User: The target is a DUF11 domain-containing protein from Sphingomonadales.

Target sequence: MSIARGLASSLAVAAFAFAGVAEARVSTDSSVYVERGSRGDMRTLENVDSLSPGDRIVTIVRWKRQDGRGGFTITNPLPEAVAYQSSGQPYEEVSVDGGRTWGRLGTLRIGTRLASPEDVTHVRWHIPARRAAQGRGQIAYSGIVR

Starting binder: FNNLAELKRAIGNLMMIVLVLKQLSDQKEEYQAVYDELAALYKEVSASTDESKLDEFTEKFDAIAEKYFALQDQ

This is the structural model for those sequences.
């Protein structure tokens, strides 16, 4: 049975690099943290060898305004290997159809059924002008490796 | 939230996020306080099978989430 074990167990760490997309006047940078051992031991992705199904992760997206005024939107695609969980963020919207339609999870449908976190393909956040005026900030959200 | 299980999951997710942010922040005591409130609510919700309490528990969660958002604004 050894051969089946090697084919299914681990994903390359690089497969979980998330790239945020924002307006040209805003830069973003992302860090990924993975829960290891007992609850609350969160390690950076660079300090783990591999990810396995069921691993819980937190993504931190830091943004910095380079110029301009007003609010903006940050959009992150999810790798297929990651199921979105949620952060409880007030500015969060998700897509379950590749970025074509957006809404809050719980309001979106796939056909006749309500979409679930496992259906999410993209997440975006609307940063209002008052938050954007601070010049920099961060967004956090969680996921589970499939 | 549609049921207590969904709410419990949301509370747990925010607890994990708060722990990461505490590691990164100079406001460690403030994030710890939010974590402690979330943990207490998580325990209360986990012990309950009474789905009619969903609205009550959701109000408690929303109040804690507002404290979390206030830290994000600083």
């Amino acid at each position: 049975m050894s051969i089946a074990r090697g084919l299914a167990s681990s994903l390359a760490v690089a497969a979980f690099a998330f790239a945020g997309v924002a307006e040209a006047r805003v830069s973003t940078d992302s860090s990924v943290y993975v829960e290891r051992g007992s609850r609350g031991d969160m390690r950076t992705l660079e300090n783990v060898d591999s990810l396995s199904p069921g691993d819980r992760i937190v993504t931190i997206v830091r943004w910095k305004r380079q110029d301009g005024r007003g609010g903006f939107t940050i959009t992150n695609p999810l790798p297929e290997a990651v199921a979105y969980q949620s952060s409880g963020q007030p500015y969060e919207e998700v897509s379950v159809d590749g970025g074509r339609t957006w809404g809050r999870l719980g309001t979106l449908r796939i056909g006749t059924r309500l979409a679930s976190p496992e259906d999410v393909t993209h997440v975006r956040w609307h940063i209002p002008a008052r938050r954007a005026a601070q010049g920099r900030g961060q967004i956090a959200y969680s996921g589970i490796v499939r | 939230f549609n049921n207590l299980a969904e709410l419990k999951r949301a509370i747990g997710n925010l607890m994990m996020i708060v722990l990461v942010l505490k590691q990164l922040s100079d406001q460690k005591e403030e994030y710890q306080a939010v974590y402690d409130e979330l943990a207490a609510l998580y325990k209360e919700v986990s012990a309950s099978t009474d789905e009619s309490k969903l609205d009550e528990f959701t109000e408690k969660f929303d109040a804690i989430a507002e404290k979390y958002f206030a830290l994000q604004d600083q």

Expert: All structures and binding outcomes here are computed predictions, not measurements.

User: The first trial makes binder mutations V20E and F69R. V20 rests against target Y33, M42, V58 and I60, and F69 against target G88, Q89 and P90. What happens?

Expert: The modelled interaction gets much weaker, with no reliable placement of the binder. Charging two nonpolar contacts probably costs packing. The starting design remains the baseline.

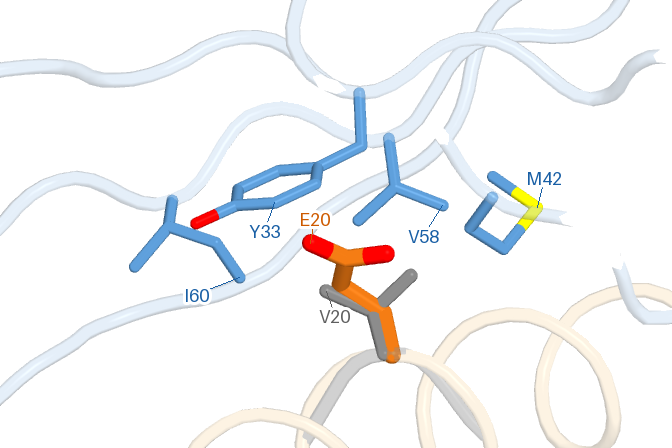
V20E, old side chain gray and new orange, with target Y33, M42, V58 and I60 in blue. These views use one predicted model apiece and draw its polar contacts as dashes; the text counts only contacts that most of the models share.

User: What about N13T with D73L? N13 hydrogen-bonds to target Q85, while D73 salt-bridges target R131 and makes a backbone hydrogen bond with Q134.

Expert: The pair greatly weakens the modelled interaction, and docking becomes uncertain. Lost polar bonds may explain it.

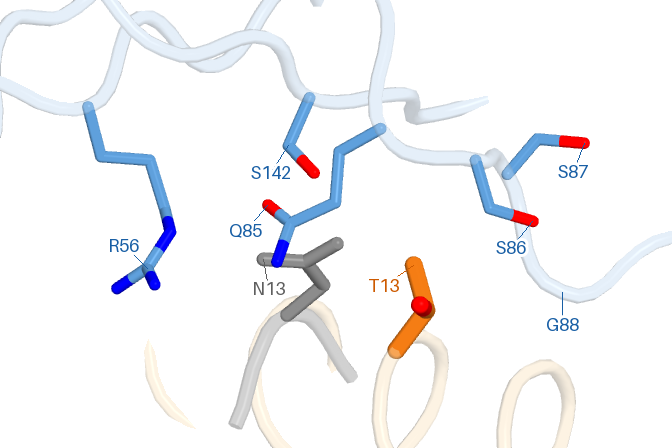
N13T near target R56, Q85 and S142.

User: And L21Y? L21, on helix 1, only grazes target I60 and Q138.

Expert: The modelled interaction is weaker. No dependable pose emerges, so contacts cannot say why.

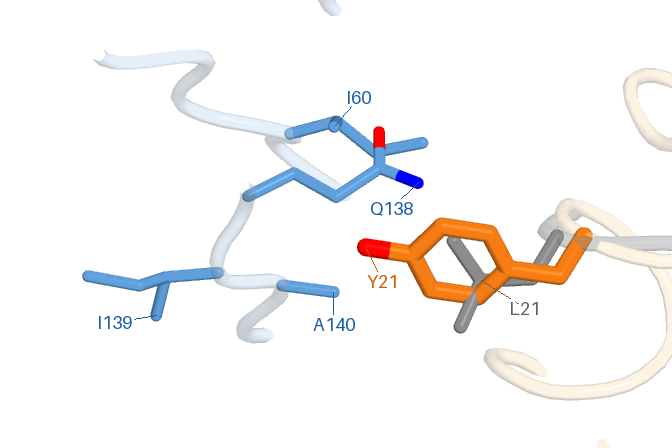
L21Y beside target I60, Q138, I139 and A140.

User: Next come L24E and F69H. L24 touches target Y33, and F69 lies on the target's G88–P90 loop.

Expert: The modelled interaction gets stronger, and both mutations enter the baseline. E24 salt-bridges target R62, hydrogen-bonds to Y33, touches I60 and makes a backbone hydrogen bond with Q138. H69 keeps the contact with target P90 and hydrogen-bonds to G88's backbone. These polar partnerships plausibly outweigh the loss of binder D73's salt bridge.

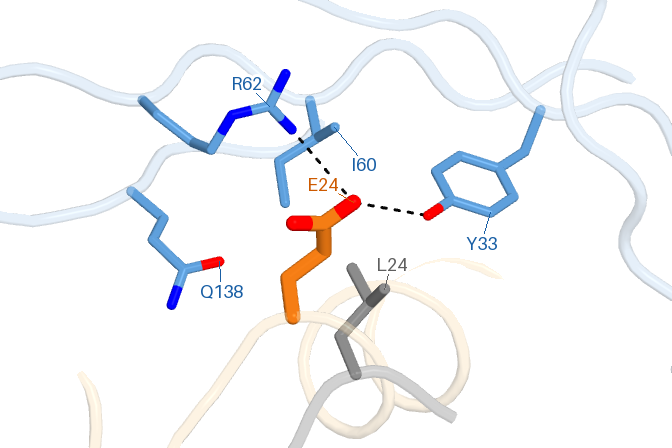
L24E with target Y33, I60, R62 and Q138.

User: How about I17F with H69F? I17 sits against target S87, A140, Y141 and S142, and H69 bonds to target G88.

Expert: A far weaker modelled interaction results, without a trustworthy pose. Crowding at 17 or the missing hydrogen-bonding group at 69 could be responsible.

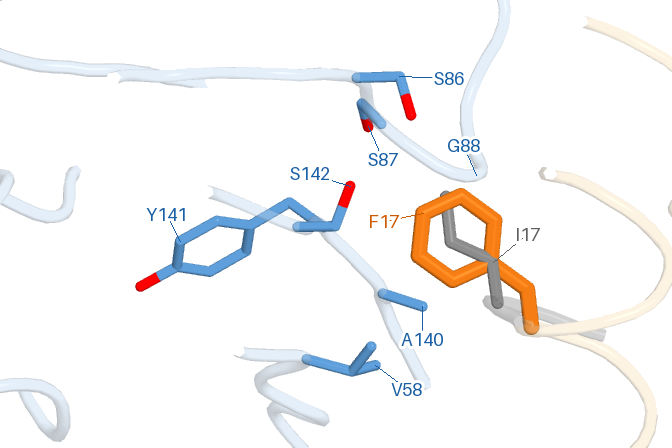
I17F among target S87, A140, Y141 and S142.

User: What of M16Y with S25E? M16 contacts target E35, M42 and R56, while S25, in a binder loop, brushes target Q138.

Expert: The modelled interaction weakens sharply. Y16 adds target V58 and E25 salt-bridges target R62, but binder Y68, Q72 and Q74 lose hydrogen bonds. The local gains may come at helix 3's expense.

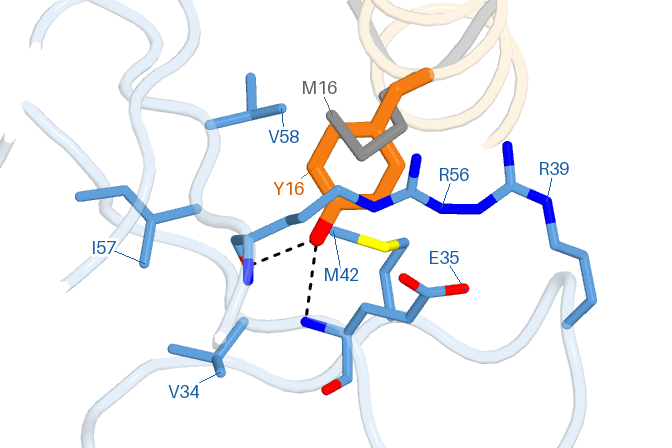
M16Y near target E35, M42, R56 and V58.

User: And N13K with V20I? N13 now only skims the target around Q85, while V20 still meets target Y33, M42, V58 and I60.

Expert: The modelled interaction is much weaker and the pose unreliable. Isoleucine may overfill valine's site, or target R56 may repel lysine.

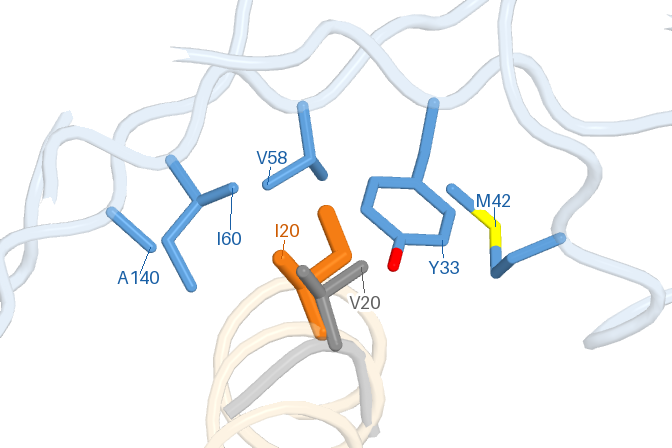
V20I overlaid on the earlier pose, with target Y33, M42, V58 and I60.

User: This trial puts H69P and D73S in helix 3, where the old residues bond to target G88 and Q134, respectively.

Expert: They weaken the modelled interaction. Neither new residue holds a lasting contact, and binder Y68 and Q72 lose hydrogen bonds. Proline may distort the helix, though its effect isn't isolated.

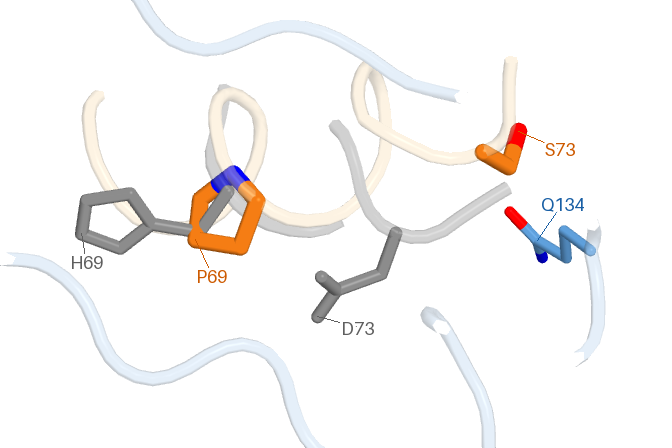
H69P and D73S with target Q134, the old binder overlaid on the new pose.

User: What does I17F do alone, where isoleucine meets target S87 and A140–S142?

Expert: It suffices to make the modelled interaction far weaker. No convincing pose remains, suggesting the ring is too bulky against this strand.

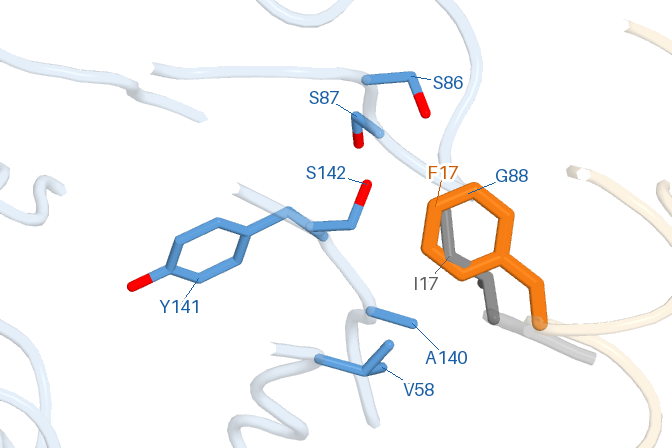
I17F facing target V58, S87 and A140–S142.

User: And reverting with E24L? E24 engages target Y33, I60, R62 and Q138.

Expert: The modelled interaction becomes much weaker, and placement is uncertain. Leucine cannot form the salt bridge or side-chain hydrogen bond, so the earlier gain apparently needs E24 and doesn't come from H69 alone.

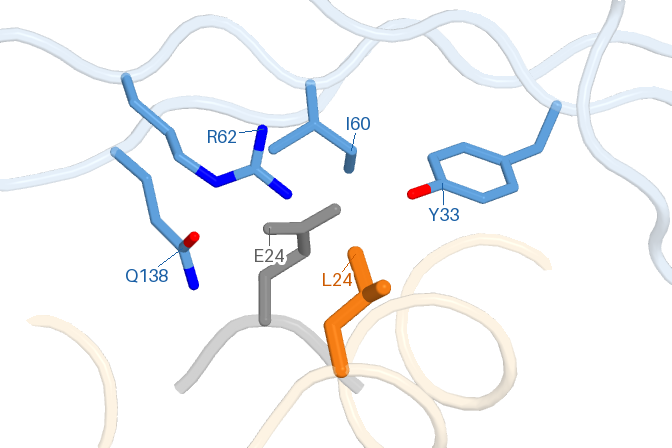
E24L beside target Y33, I60 and R62.

User: E24R instead reverses the charge paired with target R62. What follows?

Expert: A large weakening of the modelled interaction, with no settled pose. Repulsion between the two arginines is a likely contributor.

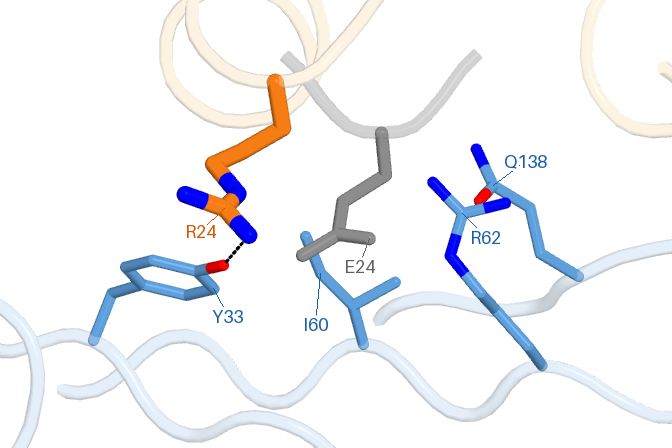
E24R near target Y33, R62 and Q138.

User: How does M16Y fare alone, replacing the methionine against target E35, M42 and R56?

Expert: The modelled interaction gets far weaker, this time without reliable docking. Both Y16 variants suggest that flexible methionine fits where a rigid ring struggles.

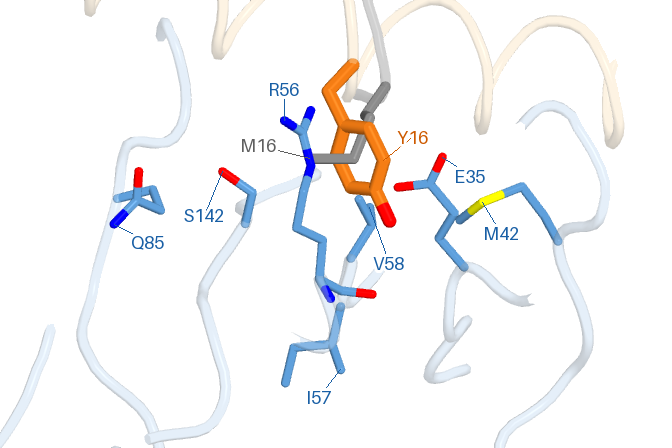
M16Y among target E35, M42 and R56.

User: Next is E24V with D73E. E24 bonds to target Y33 and R62, and D73 to target Q134.

Expert: The modelled interaction weakens greatly, leaving the pose in doubt. That fits a need for the carboxylate at 24, although D73E may contribute.

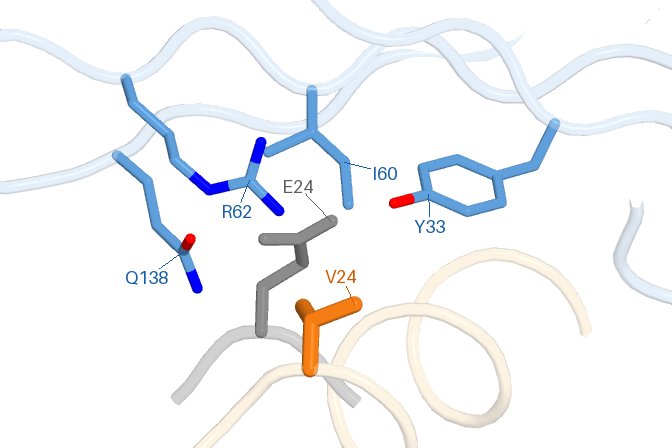
E24V with target Y33, I60 and R62.

User: What about S25K, at the serine that lightly touches target Q138?

Expert: The modelled interaction comes out weaker. K25 hydrogen-bonds to target Q138, but packing shifts: among other changes, binder I17, L21 and E24 lose target S142, A140 and I60, respectively. The contacts gained apparently don't compensate.

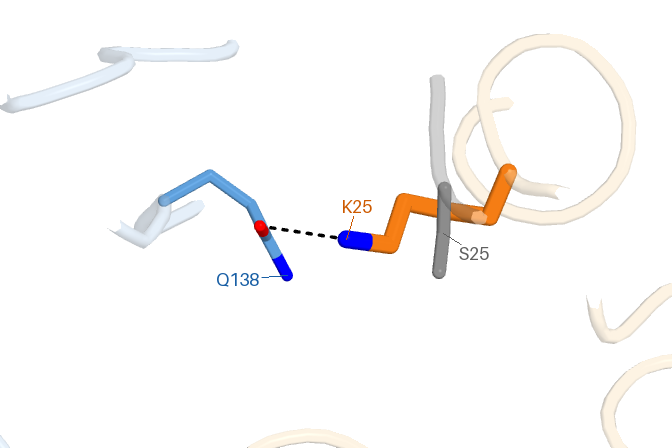
S25K beside target Q138.

User: And H69W with D73W? H69 contacts target G88 and P90, and D73 bonds to target Q134.

Expert: These give a weaker modelled interaction. W69 touches target P90 and Y91, while W73 spreads over target Q89, P90, I127, P128 and R131. Losing the bond to target G88 may matter, but the contacts don't clearly explain the result.

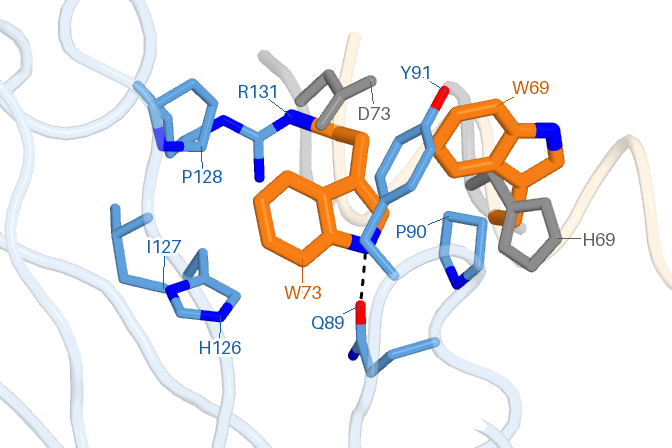
H69W and D73W near target Q89, P90, Y91 and R131.

User: This trial pairs L21F with Y68H. L21 now touches target Q138 and A140, and Y68 hydrogen-bonds to target Q89 and S87's backbone.

Expert: The modelled interaction strengthens, so both join the baseline. F21 lies across target Q89, Q138, I139 and A140, and binder I17 regains target V58, while H68 hardly reaches the target. Broader packing by F21 is a plausible cause, though neither mutation is tested alone. Tyrosine's earlier setback at 21 might reflect its hydroxyl or the different baseline.

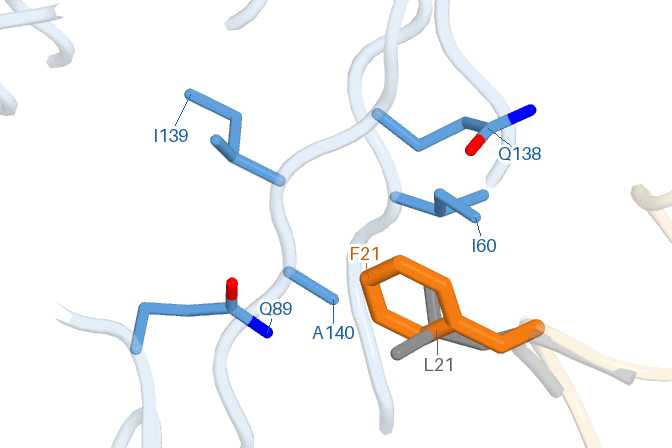
L21F with target Q89, Q138, I139 and A140.

User: What about I17M with Y35K? I17 contacts target V58, S87 and Y141, while Y35, on helix 2, grazes target R39 and G40.

Expert: The modelled interaction is far weaker, with no credible pose. Position 17 may need isoleucine's compact branching, or target R39 may repel the lysine.

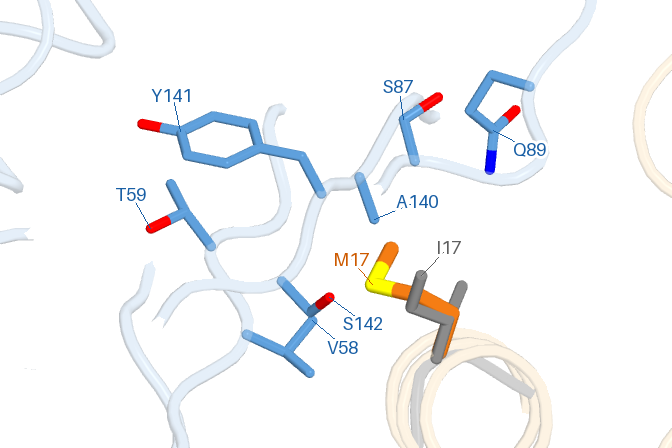
I17M overlaid on the earlier pose, with target V58, S87 and Y141.

User: And L19M? L19, on helix 1, leans on target G40 and M42.

Expert: The modelled interaction gets stronger, making this the baseline. M19 itself retains only target G40, but binder M15 now touches target R39, and binder Q23 and Y35 hydrogen-bond to the backbones of target M42 and R39. Methionine's flexibility may let its neighbours settle closer.

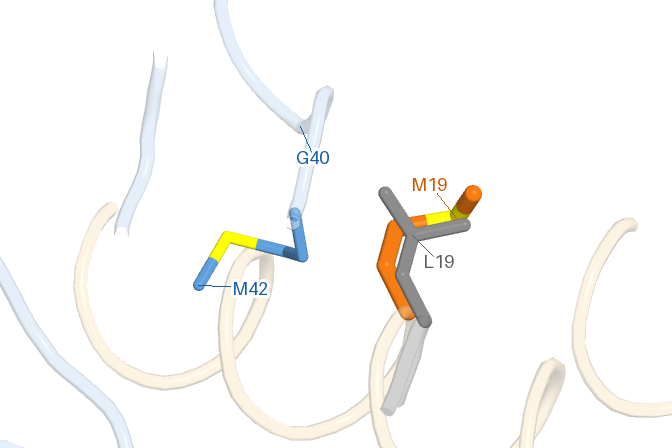
L19M beside target G40 and M42.

User: Which design is best overall?

Expert: The one carrying L19M, L21F, L24E, Y68H and F69H, whose modelled interaction is much stronger than the starting design's.

Final binder: FNNLAELKRAIGNLMMIVMVFKQESDQKEEYQAVYDELAALYKEVSASTDESKLDEFTEKFDAIAEKHHALQDQ

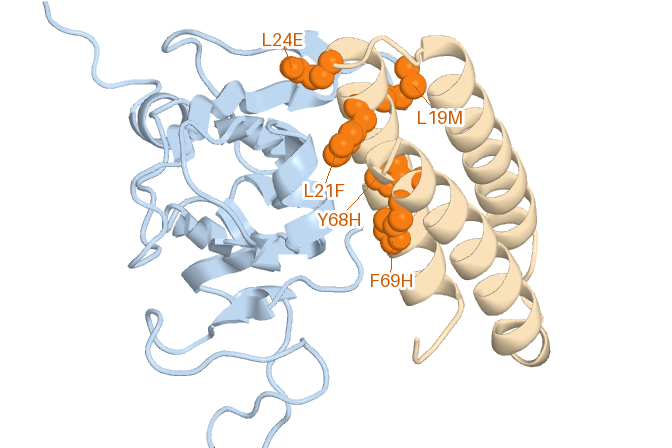
The final complex, target pale blue and binder pale orange, with side chains that differ from the start as orange spheres.

User: What does this target want from a binder?

Expert: The predictions favor a helix laying closely fitted nonpolar side chains across the target's strands: flexible M16 against target M42 and R56, branched I17 against target V58 and Y141, and small V20 against target Y33 and I60. Beside them, glutamate at 24 is strongly preferred, pairing with target R62 and Y33. Methionine is favored at 19, by the target's R39–G40 loop. F21 along target Q138–A140 and H69 bonding to target G88 also appear suitable, though each arrives with another mutation.

The predictions disfavor aromatic rings at 16 or 17, nonpolar or positive replacements for E24, and lysine at 25. Paired mutations also caution against charge or extra bulk at 20, and proline or tryptophan at 69. Extra contacts at one residue are not enough, especially when they cost bonds or packing elsewhere.